Biochemist: The target is Regulator of microtubule dynamics protein 1 from the spider Araneus ventricosus, possibly just one domain of it. The binder is an 87-residue minibinder.

Target: MERAVELNPQDSTSYYLIGEWCYAFADMPWYQRKVAAAIFASPPTSTYDEALKYFEKAEETNPLFYSMNLLMMGKCYLKINDKEKAVKYLKQARDYLVKTPDDQKAHEEAEKLLKDLIS

Starting binder: SLSASERRQARRLSSMAKNFISFMESLAKEGEVGAALAAVEEESEDEEDPEEAEEAAEKLVASLKKRKGKLSGKAAKLRKVFKKLFQ

Here is the predicted structure of the unmutated complex.
């Protein structure tokens, strides 16, 4: 079972999307899970650790490609109670050059989260 | 490296997750659903208990179905789509 270890920058977006999926189901409130199970079926489960793995893979594949990826890494570290790494990545998301609406969103959310953490 | 098929699946899964979360948030904004969710939360503090979670969810769904047909059109389409992914 061999696979290429080559990094393809296009893969970073796909890793981010997988991380986003993992995060959505890891972050789902218990009452939403109960409603979803009753209406649709038991929703997939994931963890913040699994989401973080994919966000980190995305960053490794193409460093600084997406400010939302940095924000999500910070949020995952908050959820797994690693405040030092959370602050590290939240600062990078906050300080990312704003060129797109996603960059502005990441900036604003990171700034709010840091204000709560550093205060 | 990811295959083209894997990249397509990543986009599909992300889109499905976003649509699902948006739908659930829309439900939470309706006054009747909000009240039903609050009642479930008050009865159960430990959402990690599978038996209690299923019972609470059944009560919530029954409450939602007794109300208006708000879930009938959009929820039915989403249930069909998501059913393939969840079970």
């Amino acid at each position: 079972m061999e696979r290429a270890v080559e990094l393809n920058p296009q893969d970073s977006t796909s890793y981010y999307l997988i991380g986003e999926w993992c995060y959505a189901f890891a972050d789902m409130p218990w009452y939403q899970r109960k409603v979803a199970a009753a209406i649709f079926a038991s929703p997939p489960t994931s963890t913040y650790d699994e989401a973080l793995k994919y966000f980190e893979k995305a960053e490794e594949t193409n460093p600084l490609f997406y400010s939302m990826n940095l924000l999500m890494m910070g949020k995952c570290y908050l959820k797994i109670n690693d405040k030092e790494k959370a602050v590290k990545y939240l600062k990078q998301a906050r300080d990312y050059l704003v060129k797109t609406p996603d960059d502005q969103k990441a900036h604003e959310e990171a700034e709010k989260l840091l204000k709560d953490l550093i205060s | 490296s990811l295959s083209a098929s894997e990249r397509r699946q990543a986009r599909r899964l992300s889109s499905m997750a976003k649509n699902f979360i948006s739908f659930m948030e829309s439900l939470a904004k309706e006054g009747e659903v909000g009240a039903a969710l609050a009642a479930v939360e008050e009865e159960s503090e430990d959402e990690e208990d599978p038996e209690e979670a299923e019972e609470a969810a059944e009560k919530l769904v029954a409450s939602l179905k007794k109300r208006k047909g708000k879930l009938s059109g959009k929820a039915a389409k989403l249930r069909k789509v998501f059913k393939k992914l969840f079970q």

What is the site like?

Structural biologist: It is mostly helical, with exposed hydrophobic residues such as W21, F25, W30, Y31, V35, I39 and F40, and charges at D11, E20 and K34. All structures and outcomes here are computed, with no experimental check.

Biochemist: Does L13R+R67N in the binder strengthen or weaken the complex?

Structural biologist: It is predicted to strengthen it, and this mutant becomes the running best. Binder R13 lies against target W21, as the leucine did. Arginine can cover an aromatic ring while keeping its charge near water, which may help. Position 67 has no stable contact either way, but the two substitutions aren't separated.

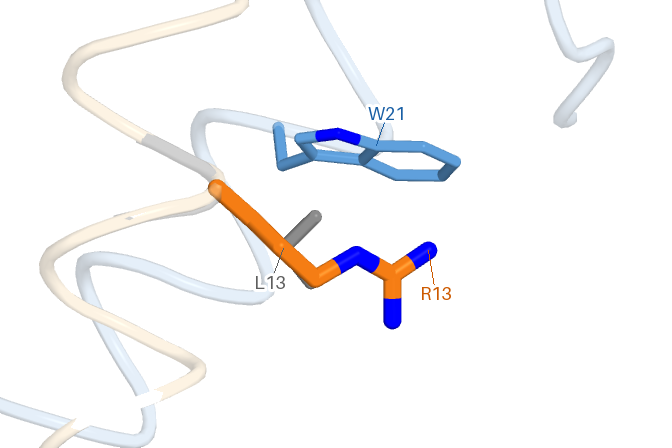
L13R beside target W21, with the old side chain gray, the new one orange and target residues blue. Throughout, dashed lines are the polar contacts of just the one model drawn; a bond that most other predictions lack is treated as absent in the text.

Biochemist: Is A10S+A53E+L71E bad news for binding?

Structural biologist: Yes, predicted binding suffers badly, and no reliable complex emerges. Binder A10 sat against target S14 and I18, while binder A53 and L71 grazed target W30 and I39. Putting polar groups beside these largely greasy surfaces may be the cost.

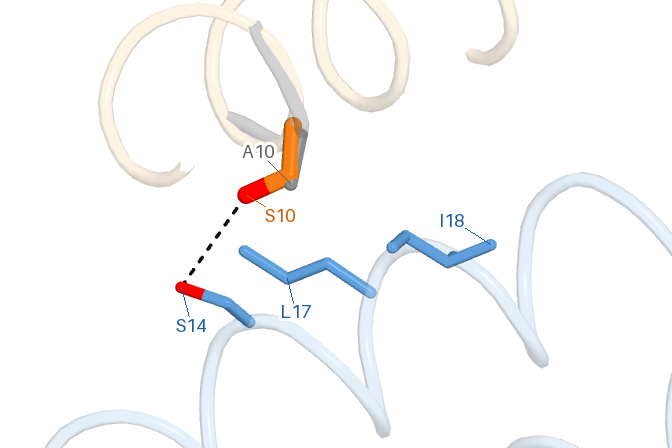
A10S with target S14, L17 and I18.

Biochemist: Characterise the effect of S1N+L71H.

Structural biologist: Very unfavourable in the prediction, with the binder's placement uncertain. Binder S1 had hydrogen-bonded to target D11, and binder L71 brushed target I39. Either could matter, and there is no dependable structure to say which.

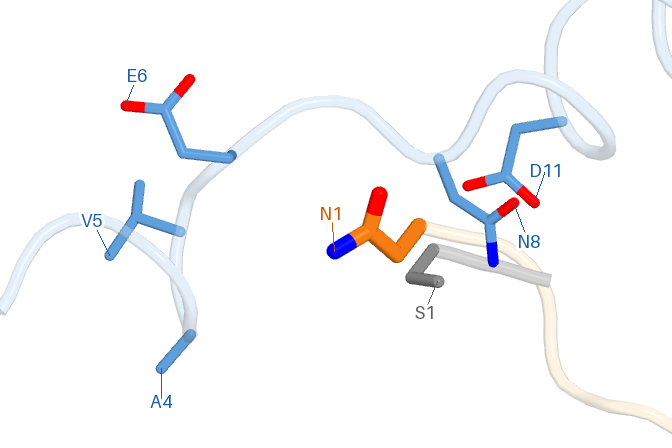
S1N near target E6, N8 and D11.

Biochemist: How does A10Q+L64F fare against the running best?

Structural biologist: Far worse, computationally, again without a convincing docked structure. Binder A10 fitted against target S14 and I18, and binder L64 against target V35. Both replacements are bulkier, so crowding is plausible.

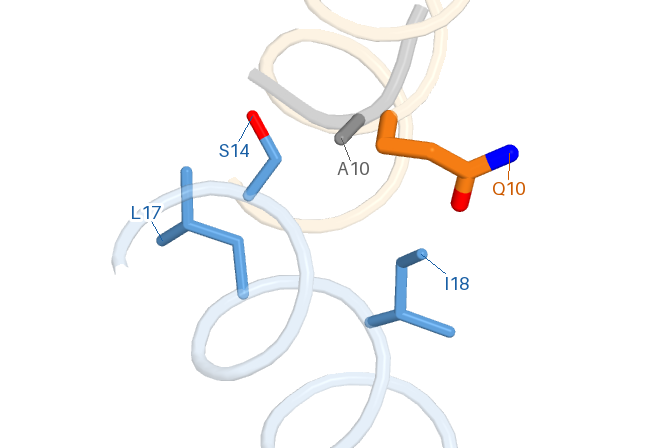
A10Q with target S14, L17 and I18.

Biochemist: Is P50A+A75I+F82N bad news?

Structural biologist: Neither good nor bad in the prediction, so it isn't kept. In helix 3, binder I75 rests on target I39, which alanine only skimmed. Binder N82 still meets target F40, as the phenylalanine did, and position 50 stays out of contact. Small gains and losses may cancel.

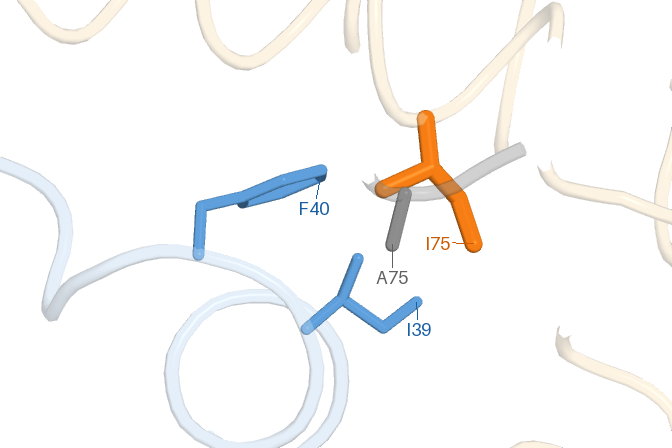
A75I with target I39 and F40.

Biochemist: Is S44A+F82N likely to strengthen binding?

Structural biologist: Yes, it is predicted to, and both substitutions join the running best. Binder residue 44, in helix 2, shifts from target W30 to Y31, and alanine suits both a helix and an aromatic neighbour. Binder N82 keeps the contact with target F40. F82N was also in the neutral mutant, so its own contribution is unclear.

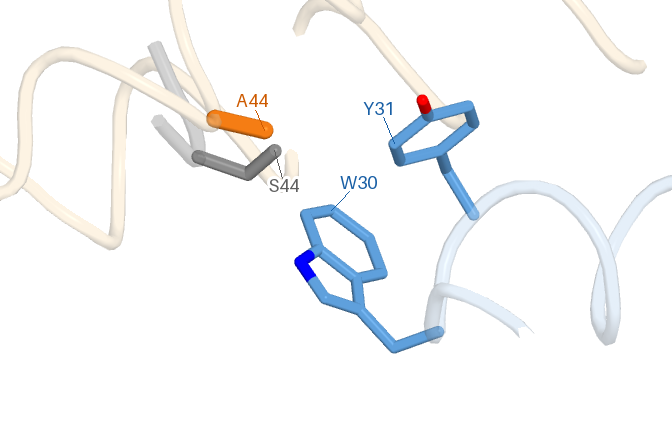
S44A with target W30 and Y31.

Biochemist: Does N82Q+K83R+F86N strengthen or weaken the complex?

Structural biologist: It weakens the modelled complex. Binder Q82 leaves target F40 for A41 and a hydrogen bond to the S42 backbone. Binder R83 loses lysine's contact with target F40, and binder N86 gives up phenylalanine's spread across target F25, F40 and their neighbours. The new bond apparently doesn't repay the lost packing.

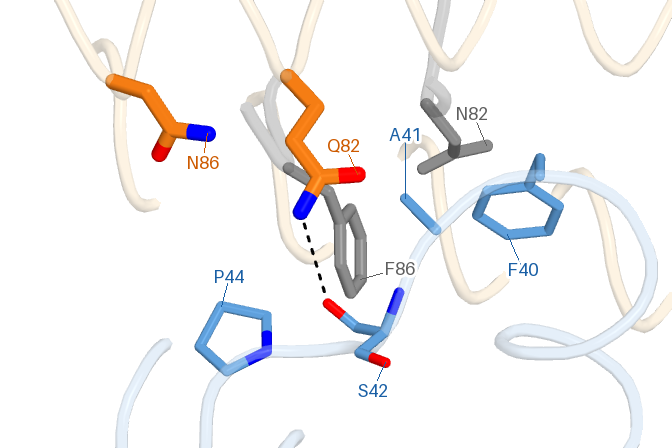
F86N and N82Q near target F40, A41, S42 and P44, with the old binder laid onto the new pose.

Biochemist: Is L2A+R13M+L37I bad news for binding?

Structural biologist: Yes, predicted binding drops sharply. Binder L2, in the N-terminal loop, lay on target D11 and Y15 and made a backbone hydrogen bond to D11; alanine holds none of this. Binder I37 loses leucine's contact with target Y31, while binder M13 stays on target W21. Losing two separate anchors could explain it.

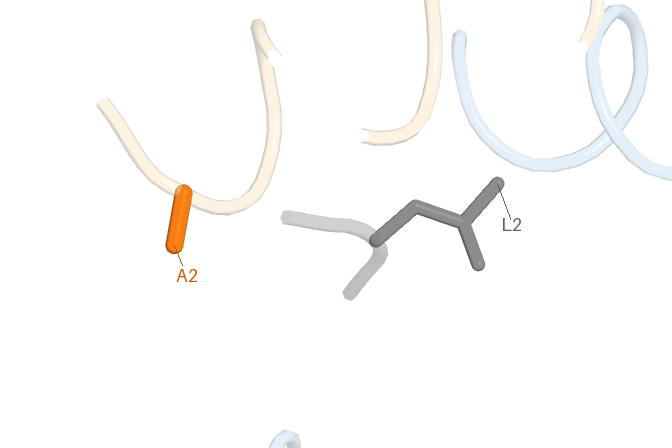
L2A, with the old binder laid onto the new pose and no target residue close enough to draw.

Biochemist: Characterise the effect of S14Q+A17L+F86I.

Structural biologist: Unfavourable: predicted binding falls. Binder Q14 still touches target L17 but loses serine's hydrogen bond to target E20. Binder L17 adds target E20 and A24 to alanine's contact with W21, whereas binder I86 leaves the patch around target F25 and F40. Extra bulk on helix 1 doesn't seem to compensate.

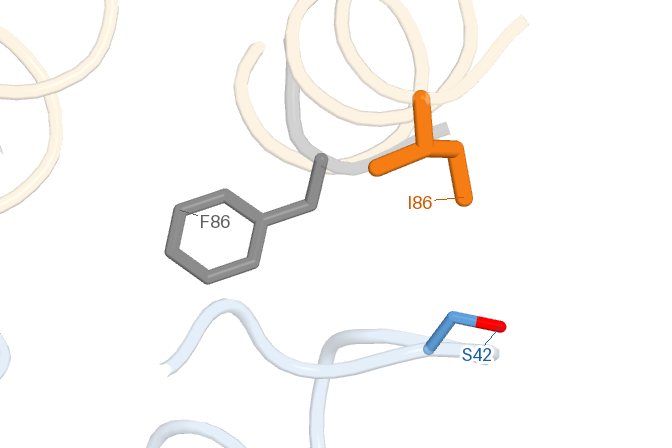
F86I near target S42, with the old binder laid onto the new pose.

Biochemist: How does L2K+L64A+K68R fare against the running best?

Structural biologist: It is predicted to fare worse. Binder K2 loses leucine's hold on target D11 and Y15, even though its charge might seem to suit the aspartate. Binder A64 keeps target I39 but no longer reaches V35. Binder R68 leans more fully on target I39 than lysine did, apparently too little to offset the lost leucines.

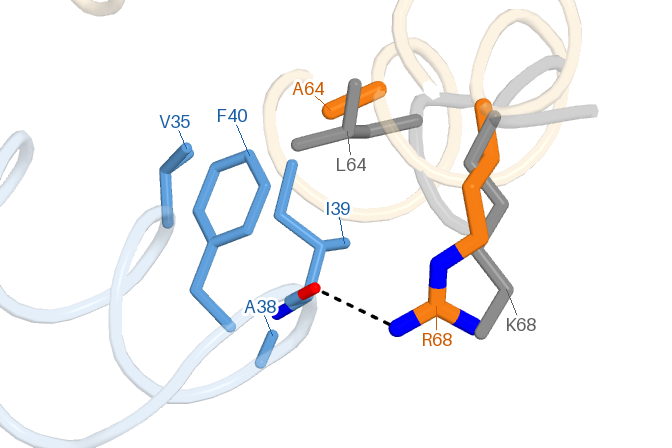
L64A and K68R with target V35, A38, I39 and F40.

Biochemist: Is S1N+M24L bad news?

Structural biologist: Yes, the predicted loss is large. Binder residue 1 only grazes the target around N8 and D11, before and after, and binder L24 meets target Q32 and V35 just as methionine did. Binder F23 slips off target F40, but the contacts don't really explain the size of the drop.

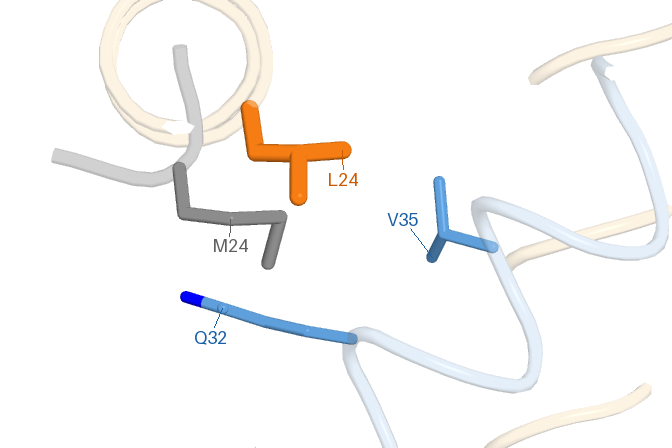
M24L with target Q32 and V35.

Biochemist: Is E41A+E54D+V61A likely to strengthen binding?

Structural biologist: No, it is expected to weaken it greatly. Binder A41 still touches target Y31, and binder D54 keeps the salt bridge to target K34 while adding W30. Binder A61, however, hardly reaches target K34 and A38, where valine packed. Shortening three side chains together may loosen this flank.

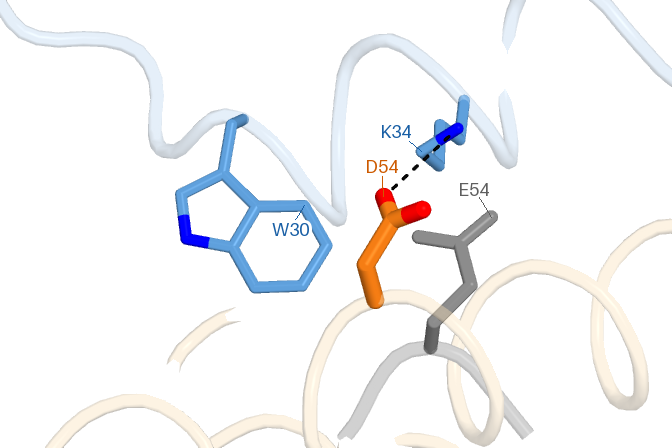
E54D with target W30 and K34.

Biochemist: Does S1D+L37R+V61A strengthen or weaken the complex?

Structural biologist: It weakens it severely in the prediction. Binder D1 brings a negative charge near target D11, binder R37 replaces a leucine against target Y31, and binder A61 again loses valine's packing. Both V61A mutants do badly, which suggests the valine matters without isolating it.

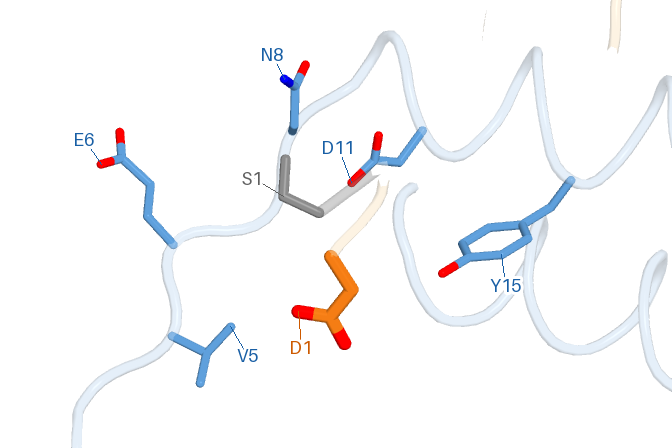
S1D near target V5, D11 and Y15.

Biochemist: Is R13F+L27F bad news for binding?

Structural biologist: Yes, the prediction is far worse and yields no trustworthy pose. Binder R13 lay on target W21, while binder L27 had no regular target contact. A rigid ring might fit poorly at 13, or disturb the binder's own packing at 27.

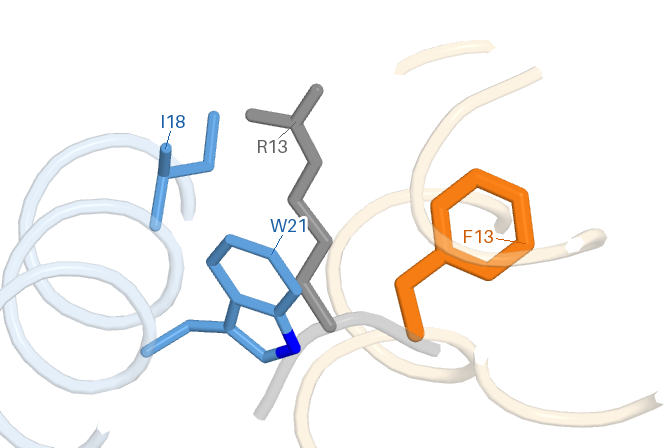
R13F with target I18 and W21.

Biochemist: Characterise the effect of F23L+E58D+F86I.

Structural biologist: Neutral: predicted binding is about unaltered, and the running best stands. Binder residue 23 keeps target F40 and trades I39 for A36. Binder D58 gains a salt bridge to target K34, while binder I86 loses phenylalanine's contacts. So binder F86 appears dispensable, at least with these possible compensations.

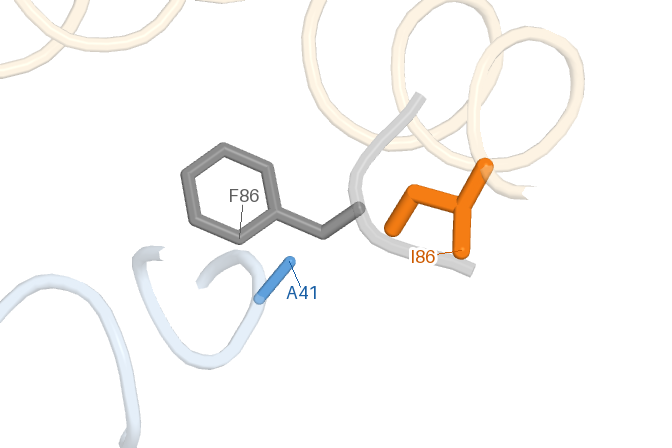
F86I near target A41, with the old binder laid onto the new pose.

Biochemist: How does R13L+L64M+N82F fare against the running best?

Structural biologist: Far worse, by prediction. It restores the starting residues at binder positions 13 and 82, which still meet target W21 and F40 respectively. Binder M64 keeps leucine's contacts with target V35 and I39. The contacts don't explain the fall, though every mutant replacing binder R13 has done badly.

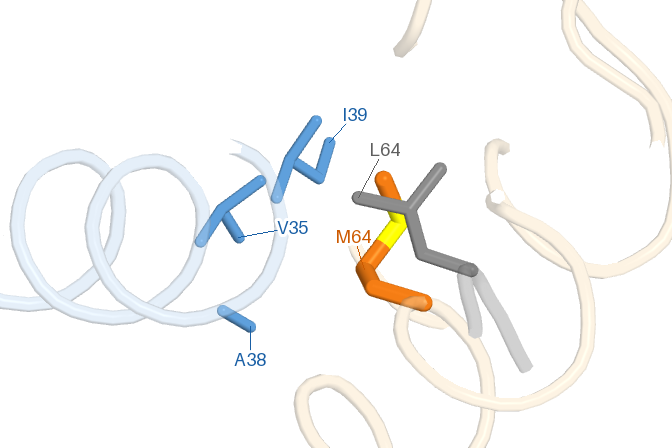
L64M with target V35, A38 and I39.

Biochemist: Is M16L+A75I+L85I bad news?

Structural biologist: No, it's good news for predicted binding, and this becomes the running best. Binder L16 keeps target F25 and swaps P44 for F40. Binder I75 reaches target I39, which alanine didn't, and binder I85 just brushes target W21. Binder L78 also settles on target F40, and binder R79 hydrogen-bonds to the target's I39 backbone. A snugger hydrophobic fit is plausible, though A75I was also in a neutral mutant.

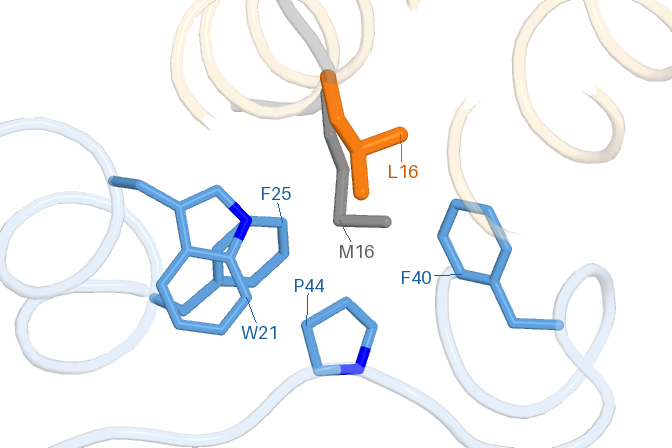
M16L with target W21, F25, F40 and P44.

Biochemist: Is A39E+L71F+F86N likely to strengthen binding?

Structural biologist: Yes, it is predicted to, and all three are carried forward. Binder positions 39 and 71 have no lasting target contact before or after. Binder F86 has already left the interface in the previous running best, so asparagine, which skims target S42, sacrifices little here. Binder R79 gains packing on target I39, and binder N82 on target P44. The benefit may be indirect.

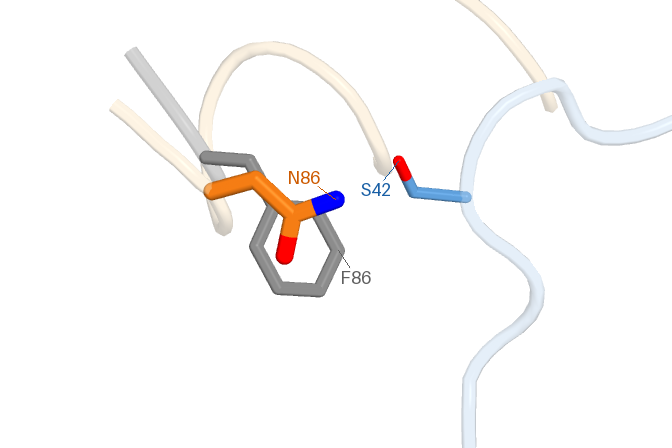
F86N near target S42.

Biochemist: Does S14V+A53M+E54Q strengthen or weaken the complex?

Structural biologist: It greatly weakens the computed complex. Binder V14 retains target L17 but has no hydroxyl for the hydrogen bond to target E20. Uncharged binder Q54 loses the salt bridge to target K34, while binder M53 stays on target W30. Losing both polar links is the likeliest cause.

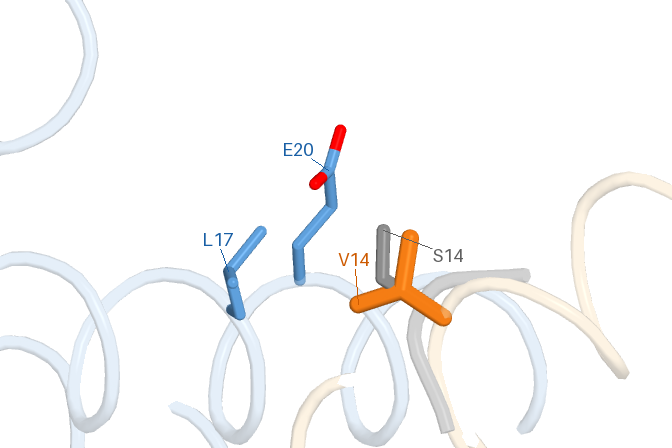
S14V with target L17 and E20.

Biochemist: Which design is best overall?

Structural biologist: The one carrying L13R+M16L+A39E+S44A+R67N+L71F+A75I+F82N+L85I+F86N. It is predicted to bind far better than the start, with a confidently modelled interface.

Final binder: SLSASERRQARRRSSLAKNFISFMESLAKEGEVGAALAEVEEEAEDEEDPEEAEEAAEKLVASLKKNKGKFSGKIAKLRKVNKKINQ

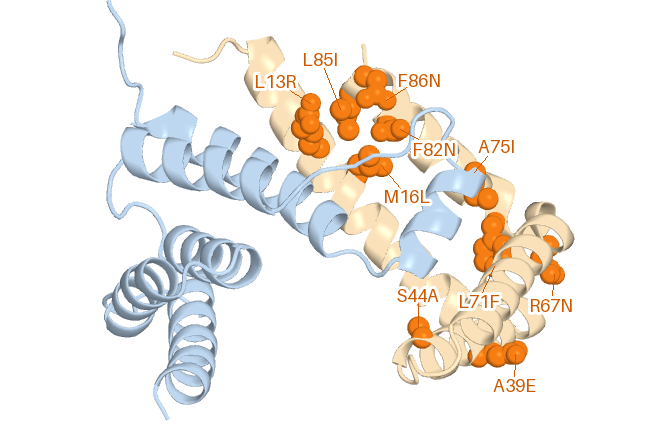
The whole final complex, with the target pale blue, the binder pale orange and side chains that differ from the start as orange spheres.

Biochemist: So what does this target want from a binder?

Structural biologist: The predictions favor a broad hydrophobic interface with a few polar links, although substitutions always came in groups, so single-position preferences are inferences. At the centre, binder F20 spans the target surface from F25 to F40. Around it, binder L16 and L78 cover target F40, binder F23 and I75 cover target I39, and binder M24 and L60 cover target V35.

Further out, they favor leucine at binder position 2 against target Y15, a small alanine at 10 against target I18, and arginine at 13 over target W21. Target W30 and Y31 suit binder L37 and A44, with binder V61 against target K34. The polar links to keep are binder S14 to target E20, an acid at binder 54 to target K34, and binder R79 and N82 to the target backbone at I39 and S42.

They disfavor trimming binder L2 or V61, enlarging A10, making position 13 hydrophobic, removing those polar links, or replacing S1 with asparagine or aspartate. More hydrophobic bulk is no guarantee either: the best predicted design has asparagine at both 82 and 86, where the start has phenylalanine.